# Nanobody variants against a START-like domain-containing protein

The target is a START-like domain-containing protein from Bacteroidota.

Target sequence: MGLKKFTGDFEINASKKMLYPYISTASGLSQWFADDVNINEDKEYNFIYDEEDHPAIMAGHRVNQFVKFEFPEEGEEDDPAYVEIHLDENELTQSMYMKVVDYSDFEDEQEQYEVWEGLINNLKEIVGG

Starting nanobody sequence: DVQLVESGGGLVQPGGSLRLSCAASGFTSRFSALGWFRQAPGKEREFIGAILVINGKTFYAISEKGRFTISRDNSKNTLYLQMNSLRPEDTAVYYCAKGSPFAIRSPERYRYWGQGTLVTVSS

Co-folded model of the target and the binder:
């Protein structure tokens, strides 16, 4: 059984500049996305959930726009799990959105949505949006 | 140390009800799921349902729809399983467990387990 792709859009009342440190730095991610996040000297990330290590590589980024984390120990050697987070603004309403792509072995799409909604709601409390 | 202790099991007649409790102690990450499982003799552990710590949302195995309810009392750090309309096939050891919110149905994804409480449904 292969990995599946979840996508979700979550409105958040904060600017791209305010949000970007929260999706791109160990200290920012530690506040909402994981129990702890560490980066070593080789720029390798480790996301910690419930005392379990989840090594990751920041496979892509653009300041104030997006990050992509790949998890090489999760998935196949040539098809790793990944998470992308994009910061988008609707030009008509000027509403800010966090767009999430989550490629993982999750079991059910509605359950995965509820997990992400919970995570984003925590971030909303931190940034006031 | 995280510890989970189930209680409330016992003998009940078919059609009856029971409420199981799971007392949690030690540190509990807000990035956790708290689940209920059961294991009948000679069978694999079976997922009953789970609650996400981060937002209180609950999820259930399709086979248990409508009979079982999971709730949590944060002030007492206690997880509950209300079981109604019990049948003899519900006879099993019932376990609470704590694990990852990203894979709530698989018992291998739960790191911490209680010792279990026996529920027997018989005339």
């Amino acid at each position: 059984m292969g990995l599946k792709k979840f996508t979700g859009d979550f409105e958040i009342n904060a600017s791209k500049k305010m949000l970007y440190p929260y999706i791109s730095t160990a200290s920012g991610l530690s506040q909402w996305f994981a129990d702890d996040v560490n980066i070593n000297e080789d720029k390798e990330y480790n996301f910690i959930y419930d005392e379990e290590d989840h090594p990751a590589i920041m496979a892509g980024h653009r300041v104030n726009q997006f990050v992509k984390f790949e998890f090489p120990e999760e998935g196949e050697e040539d098809d790793p799990a990944y998470v992308e987070i994009h910061l988008d603004e609707n030009e008509l309403t000027q509403s800010m959105y966090m767009k999430v792509v989550d490629y993982s072995d999750f079991e059910d799409e509605q359950e995965q949505y509820e997990v992400w909604e919970g995570l984003i709601n925590n971030l909303k409390e931190i940034v006031g949006g | 140390d995280v510890q989970l202790v189930e209680s409330g099991g016992g003998l009940v007649q078919p059609g009856g009800s029971l409420r199981l409790s799971c007392a949690a102690s030690g540190f509990t990450s807000r990035f956790s799921a708290l689940g209920w499982f059961r294991q009948a003799p000679g069978k694999e552990r079976e997922f009953i349902g789970a609650i996400l710590v981060i937002n209180g949302k609950t999820f259930y195995a399709i086979s248990e729809k409508g009979r079982f309810t999971i709730s949590r009392d944060n002030s007492k750090n206690t997880l509950y399983l209300q079981m109604n309309s019990l049948r003899p096939e519900d006879t099993a050891v019932y376990y609470c467990a704590k694990g990852s919110p990203f894979a709530i149905r698989s018992p291998e994804r739960y790191r911490y387990w209680g010792q279990g409480t026996l529920v027997t449904v018989s005339s």

All structures and binding outcomes described here come from computation, and none has been measured.

1. What happens when the nanobody takes Arg30His in CDR1, Phe59Ile in CDR2 and Lys98Arg in CDR3? The design ranks lower than the starting sequence, which remains the template, the best design so far. Arg30 hydrogen-bonds to the backbone of target Gln31, whereas His30 only grazes target Asp35. Phe59 lies against target Glu111 and Glu114, but the smaller isoleucine reaches only Glu111. Arg98 preserves the salt bridge to target Asp50, so the cost more plausibly comes from the other mutations.

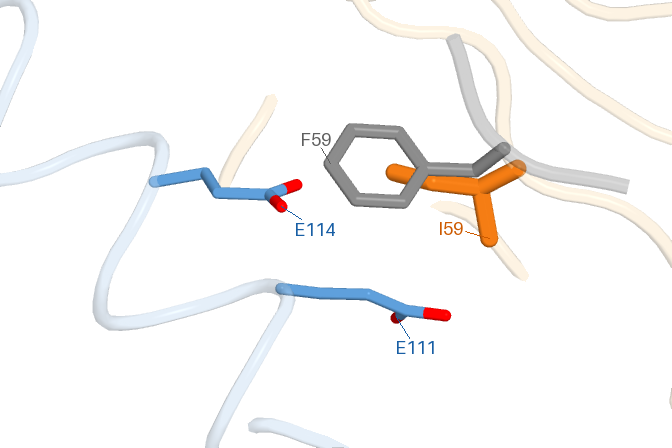
Phe59Ile beside target Glu111 and Glu114, with the old side chain in gray, the new one in orange and target residues in blue. Only one of the repeated predictions is pictured each time, with dashes for its possible hydrogen bonds; the text follows the consensus of the predictions, so the two can differ.

2. How does the binder fare with Arg30Ile in CDR1 and Arg111Lys in CDR3? It is predicted to bind more tightly, and becomes the template. Ile30 gives up the hydrogen bond to target Gln31 and brushes target Asp35 and Asn122. Lys111 keeps the salt bridge to target Glu52, but lacks arginine's bridge to Glu51 and its hydrogen bond to the Asp50 backbone. The changes in contact are mostly losses and do not explain the gain.

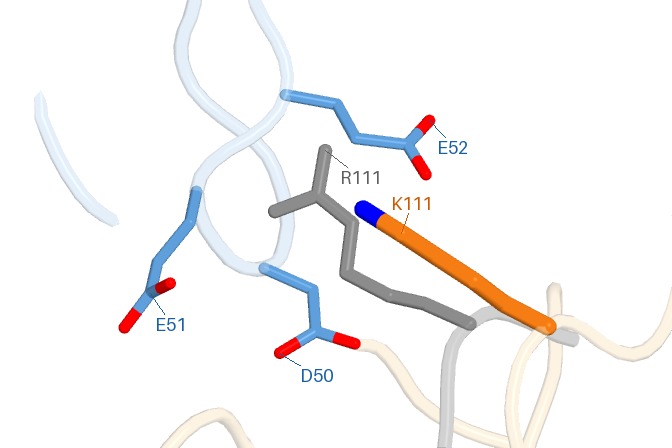
Arg111Lys with target Asp50, Glu51 and Glu52.

3. What do Phe31Val in CDR1 and Leu52Asn in CDR2 do? They are predicted to destabilize the complex greatly, and are dropped. In the template, Phe31 nestles among target Phe33, Ala34, Asp35, Tyr49 and Leu119, while Leu52 rests on target Glu114 and Val115. The variant cannot be placed reliably, so its contacts are unknown. Valine may be too short to fill the ring's largely hydrophobic site, and polar asparagine may be a poor partner for target Val115.

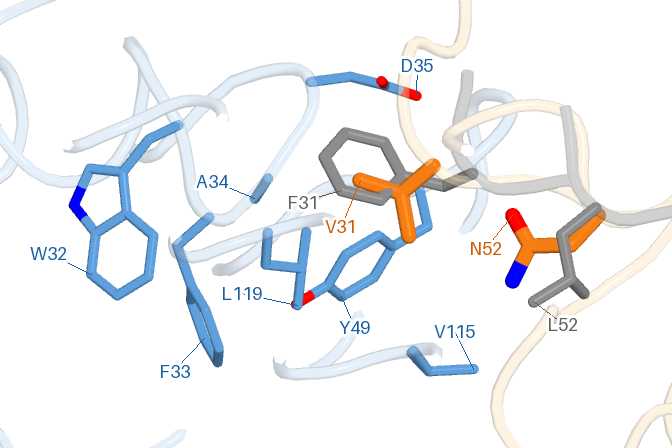
Phe31Val and Leu52Asn with target residues including Phe33, Tyr49, Val115 and Leu119.

4. Where does a design with Ser32Tyr in CDR1 and Ile104His in CDR3 rank? It comes out about level with the template, which is retained. Ser32 makes slight contact with target Asp50, and Tyr32 finds no lasting partner. Ile104 leans on target Glu111 and hydrogen-bonds through its backbone to target Glu107, while His104 lies against target Phe106 instead. Contacts elsewhere are both gained and lost, so the exchanges may roughly cancel.

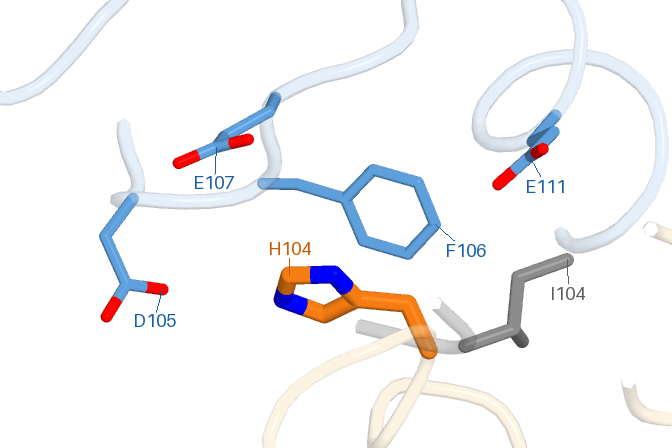
Ile104His with target Asp105, Phe106, Glu107 and Glu111.

5. What follows from the adjacent CDR2 mutations Ile54His and Asn55His? Predicted binding is much weaker, and the template stands. Both original residues meet a target helix: Ile54 covers its Gly118 and Leu119, and Asn55 hydrogen-bonds to its backbone at Glu114. No dependable pose emerges for the variant. Glycine lets a partner approach a helix closely, and the broad, polar histidine rings may fit that close approach poorly.

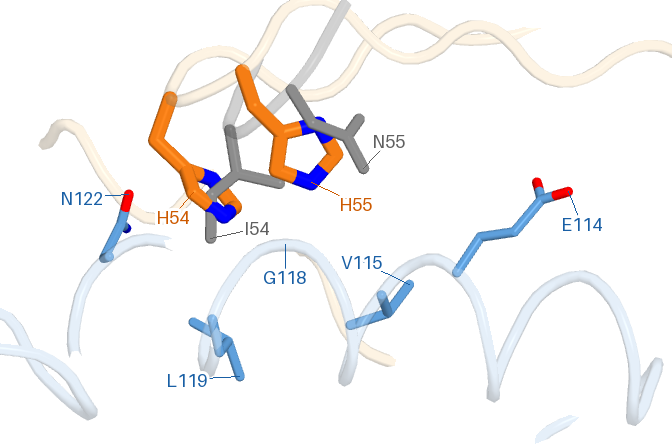
Ile54His and Asn55His with target Glu114, Val115, Gly118, Leu119 and Asn122.

6. How does the complex respond to Phe102Met and Ile104Leu, both in CDR3? It is predicted to be far less stable, so neither mutation is kept. Phe102 presses against target Val115, whereas Met102 only skims target Asp102, Phe106, Gln112 and Val115. Leu104 still meets target Glu111 but loses the backbone hydrogen bond to target Glu107. Both replacements are hydrophobic, which suggests that shape matters here too: a flexible methionine may not seat as firmly as a flat ring.

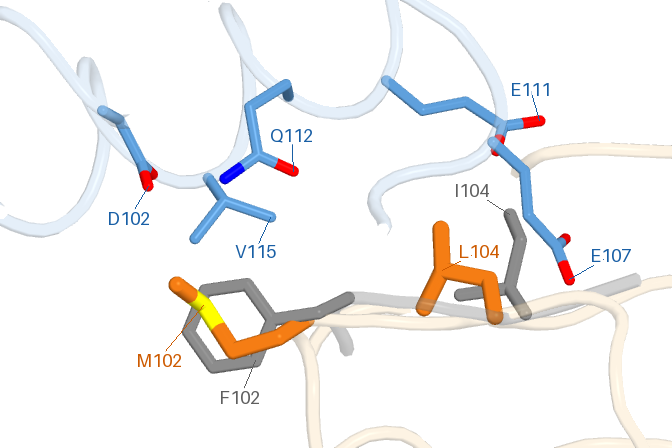
Phe102Met and Ile104Leu with target Asp102, Glu107, Glu111, Gln112 and Val115.

7. What is the effect of pairing Phe59Ile in CDR2 with Ala103Leu in CDR3? The design ranks far lower and is set aside. In the template, Phe59 spans target Glu111 and Glu114, and the small Ala103 sits against target Glu107. The variant's placement is too uncertain to assign contacts. Isoleucine may cover less of the helix, as in design 1, and leucine may crowd the target loop, but their shares of the loss cannot be separated.

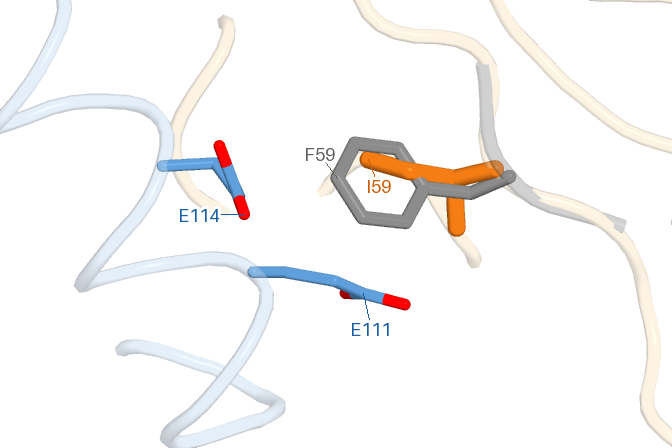
Phe59Ile near target Glu111 and Glu114, with the variant laid onto the template's pose.

8. What comes of introducing tyrosines through Phe31Tyr in CDR1 and Ile104Tyr in CDR3? The nanobody is predicted to bind much more weakly, leaving the template unchanged. Tyr31 keeps phenylalanine's packing and adds hydrogen bonds to target Asn122 and the Trp32 backbone. Tyr104 touches target Phe106 and Glu111 and hydrogen-bonds to the latter. However, target Glu107 loses its bonds to the binder backbone at positions 104 and 105, along with its contact with binder Ala103. The new hydrogen bonds may not repay that disruption or the cost of drawing hydroxyl groups out of water.

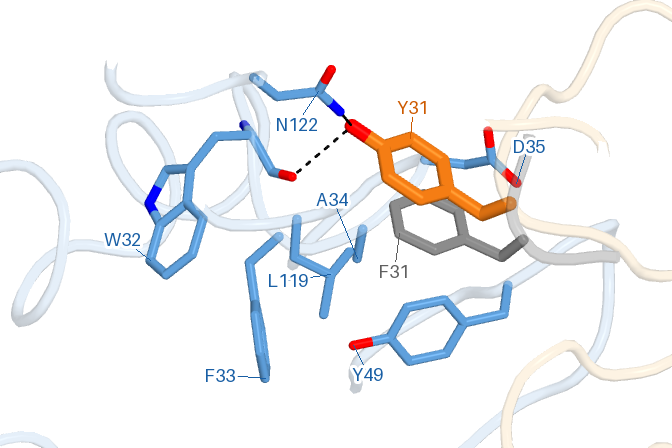
Phe31Tyr with target residues including Trp32, Phe33, Tyr49, Leu119 and Asn122.

9. How do Leu52Phe in CDR2 and Ile104Val in CDR3 compare with the template? Together they rank far below it and are not adopted. Leu52 contacts target Glu114 and Val115, but Phe52 retains only Val115. Val104 has just a light touch on target Phe106 and Glu111. The binder shifts, and its backbone at positions 104 to 106 no longer bonds to target Glu107. Enlarging one side chain while shortening the other may tilt CDR3 away from that loop.

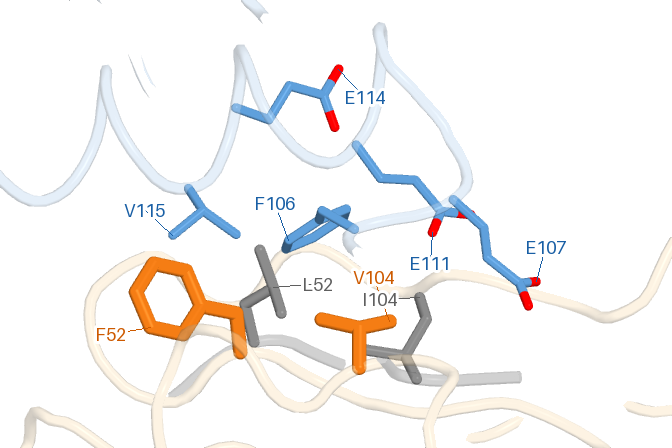
Leu52Phe and Ile104Val with target Phe106, Glu107, Glu111, Glu114 and Val115.

10. What if CDR3 carries Arg109Asn and Lys111His? These mutations are predicted to destabilize the complex severely, and the template stays. Arg109 forms a salt bridge with target Asp105, as Lys111 does with target Glu52. The variant yields no trustworthy arrangement on the target. Asparagine is neutral and histidine mostly so, and both are shorter than the residues they replace, making lost charge pairing with this acidic surface a likely cause.

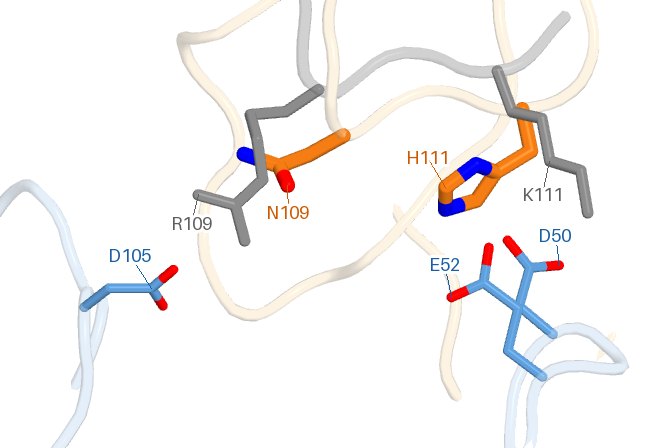
Arg109Asn and Lys111His with target Asp50, Glu52 and Asp105.

11. What results from Phe59Ala in CDR2 with Arg105His in CDR3? Binding is predicted to be far weaker, and both are discarded. Ala59 still touches target Glu111 but lacks the ring's reach to Glu114. His105 lies against target Glu107 and Glu111, yet a hydrogen bond replaces arginine's salt bridge to Glu111, and the backbone bond to Glu107 disappears. Less surface coverage and less charge attraction could both contribute.

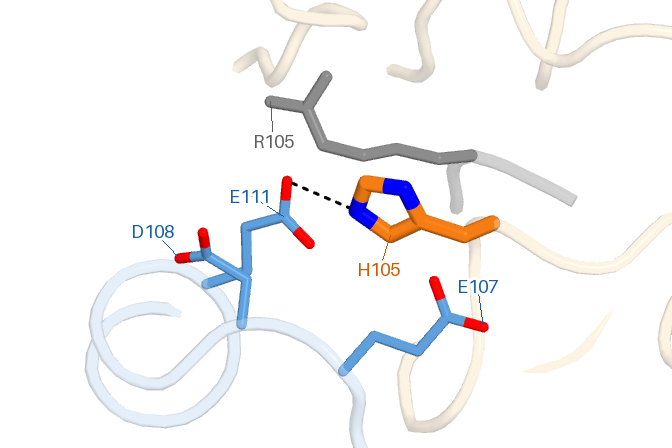
Arg105His with target Glu107, Asp108 and Glu111.

12. How do Gly56Asp in CDR2 and Ser100Thr in CDR3 affect the complex? They are predicted to stabilize it, and both enter the template. Neither position contacts the target consistently, before or after mutation. Nearby, however, binder Phe102 gains packing against target Tyr49. The branched threonine might favor a useful CDR3 shape, but the contacts offer no direct explanation, and neither mutation is tested alone.

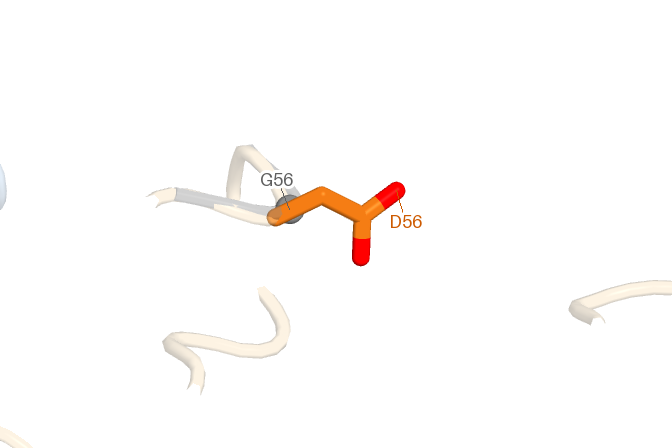
Gly56Asp, with no target residue near enough to be drawn.

13. Where do Ile30Arg and Phe31Asn in CDR1, together with Lys57Ala in CDR2, leave the design? It ranks far lower, so the template is unchanged. Beforehand, Ile30 lightly meets target Asp35 and Asn122, Phe31 fills the site around target Phe33, Tyr49 and Leu119, and Lys57 rests on target Glu114. No reliable pose is found afterward. As in design 3, removing the Phe31 ring is a plausible cause, although it again comes with other changes.

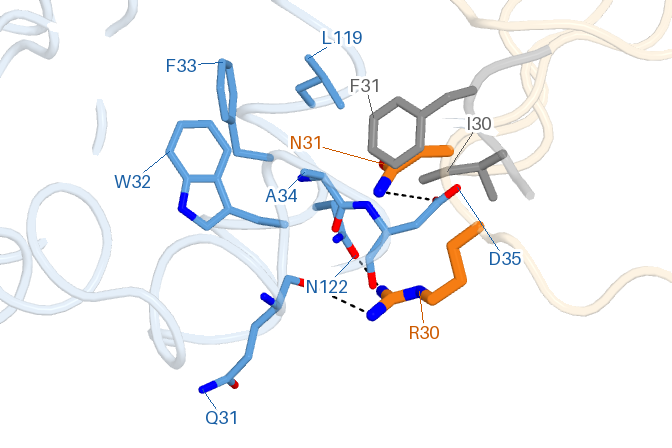
Ile30Arg and Phe31Asn with target residues including Gln31, Phe33, Asp35, Leu119 and Asn122.

14. What does combining Ser29Tyr in CDR1 with Phe59Thr in CDR2 bring? The design is predicted to bind much more weakly and is not carried forward. Ser29 hydrogen-bonds to target Asp35 and sits against Asp50, while Phe59 covers target Glu111 and Glu114. The new contacts are unknown because the variant's position is uncertain. Tyrosine may be too bulky for serine's place, and threonine too small to cover the glutamates' nonpolar stems.

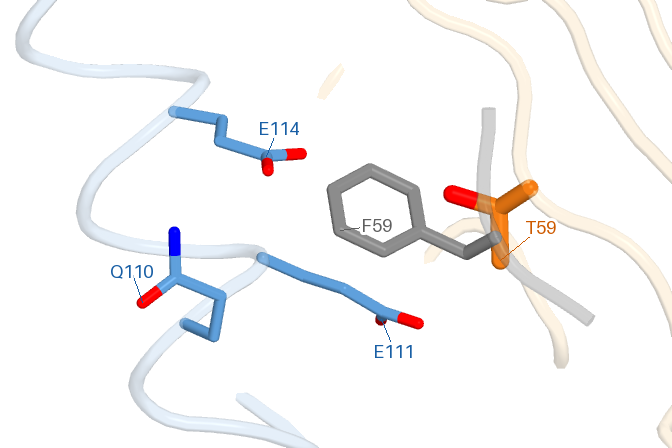
Phe59Thr with target Gln110, Glu111 and Glu114.

15. How does Ile30Arg in CDR1 behave alongside Ser106Asn in CDR3? The pair is predicted to destabilize the complex sharply, and the template holds. Arg30 regains its hydrogen bond to the backbone of target Gln31. Ser106 bonds to target Glu107 through both backbone and side chain, whereas Asn106 merely grazes target Asp105. The binder moves, also losing hydrogen bonds from Asn55 to target Glu114 and from Ile104 to target Glu107. Arginine's restored bond apparently cannot offset the rearrangement.

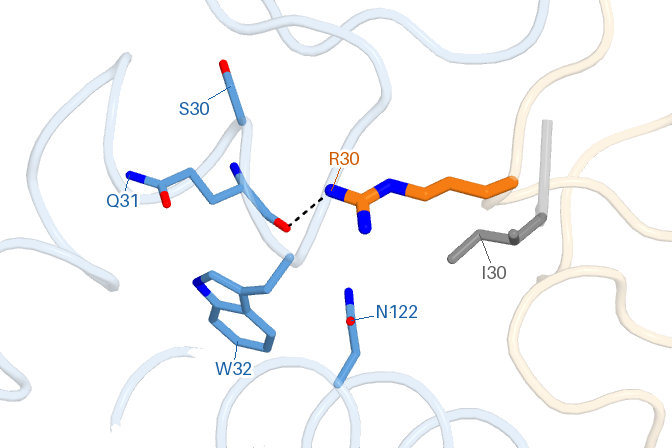
Ile30Arg with target Ser30, Gln31, Trp32 and Asn122.

16. What changes with Lys57His in CDR2 and Phe102Leu in CDR3? The design ranks much lower, and neither mutation is retained. His57 maintains contact with target Glu114 and adds a hydrogen bond to it. Leu102 loses the ring's packing against target Tyr49 and Val115, making only glancing contact with target Asp105, Phe106, Glu107 and Gln112. The resemblance to methionine in design 6 suggests that this site prefers an aromatic ring, though neither design isolates the position.

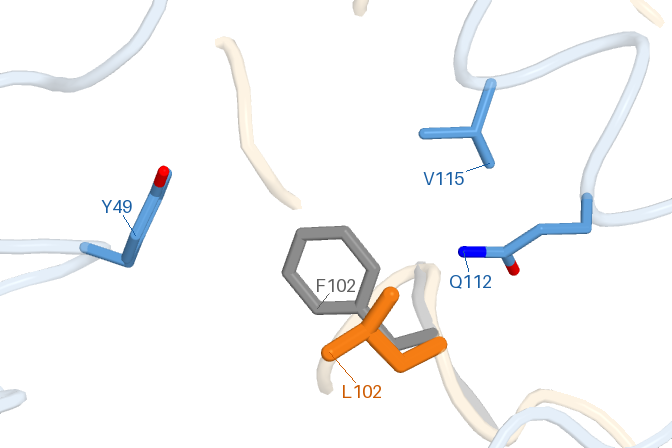
Phe102Leu with target Tyr49, Gln112 and Val115.

17. What happens with Ala33Thr in CDR1 plus Ser106Asn and Lys111Arg in CDR3? The nanobody is predicted to bind more tightly, and all three join the template. Position 33 has no lasting target contact in either form, and Asn106 gives up serine's hydrogen bonds to target Glu107. Arg111 settles against target Glu52, which Lys111 only brushes in the preceding template. The pose shifts, bringing binder Phe31, Ile54 and Thr100 against target Trp32, Asn122 and Tyr49, respectively. This packing may outweigh the losses, which include binder Asn55's bond to target Glu114. Since Ser106Asn also appears in design 15, the accompanying mutations seem to matter.

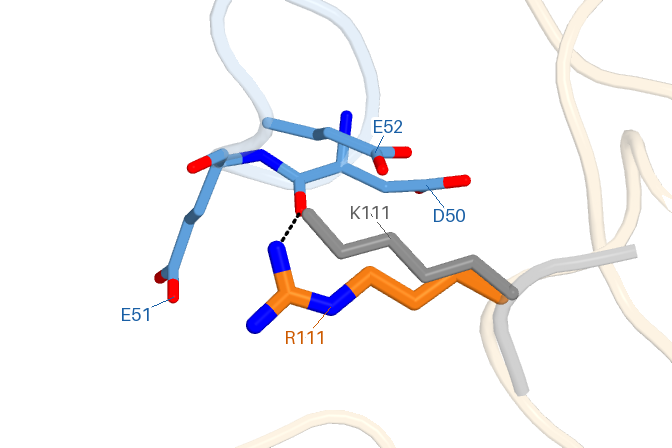
Lys111Arg near target Asp50, Glu51 and Glu52, with the old binder laid onto the new pose.

Design 17 is the best overall. It ranks far higher than the start, and its interface is predicted with confidence. It carries Arg30Ile, Ala33Thr, Gly56Asp, Ser100Thr and Ser106Asn, while position 111 is back to its original arginine.

Final nanobody sequence: DVQLVESGGGLVQPGGSLRLSCAASGFTSIFSTLGWFRQAPGKEREFIGAILVINDKTFYAISEKGRFTISRDNSKNTLYLQMNSLRPEDTAVYYCAKGTPFAIRNPERYRYWGQGTLVTVSS

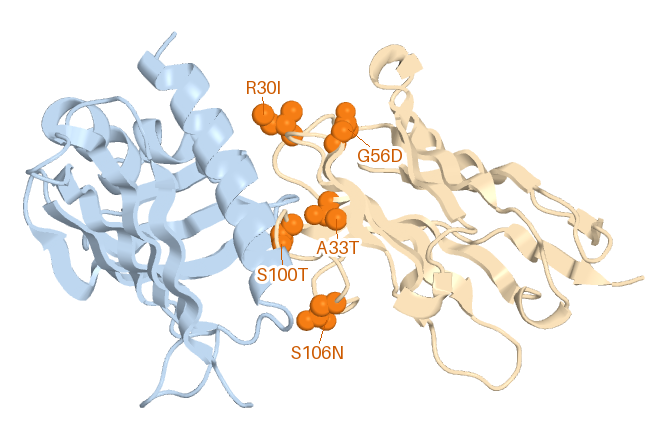
The whole final complex, with the target in pale blue, the binder in pale orange and side chains that differ from the start as orange spheres.

What does this target want from a binder? The predictions favor a hydrophobic center built on phenylalanines at binder positions 31 and 102. In the final model, Phe31 meets target Trp32, Phe33, Ala34, Tyr49 and Leu119, and Phe102 meets target Phe33, Phe106, Val115, Trp116 and Leu119. Along the target helix, they favor an aliphatic Ile54 over Gly118 and a broad Phe59 ring across Glu111 and Glu114. Binder Thr100 and Pro101 rest on target Tyr49, and Ile104 on target Phe106 and Val115.

Around that center, the predictions favor long, positively charged side chains facing the target's acidic residues: binder Lys98, Arg105, Arg109 and Arg111 meet target Asp50, Glu111, Asp105 and Glu52, respectively. The binder's small Ser29 hydrogen-bonds to target Asp35, and its Tyr112 to the backbone of target Asp50. Isoleucine at position 30 is common to all the improved designs.

The predictions disfavor designs that replace the binder's rings at 31, 59 or 102, put polar residues at 52 or 54, or remove the positive charges in CDR3. An added hydrogen bond does not by itself signal a better design. Because every design changes several residues together, these preferences are inferences from combinations of mutations.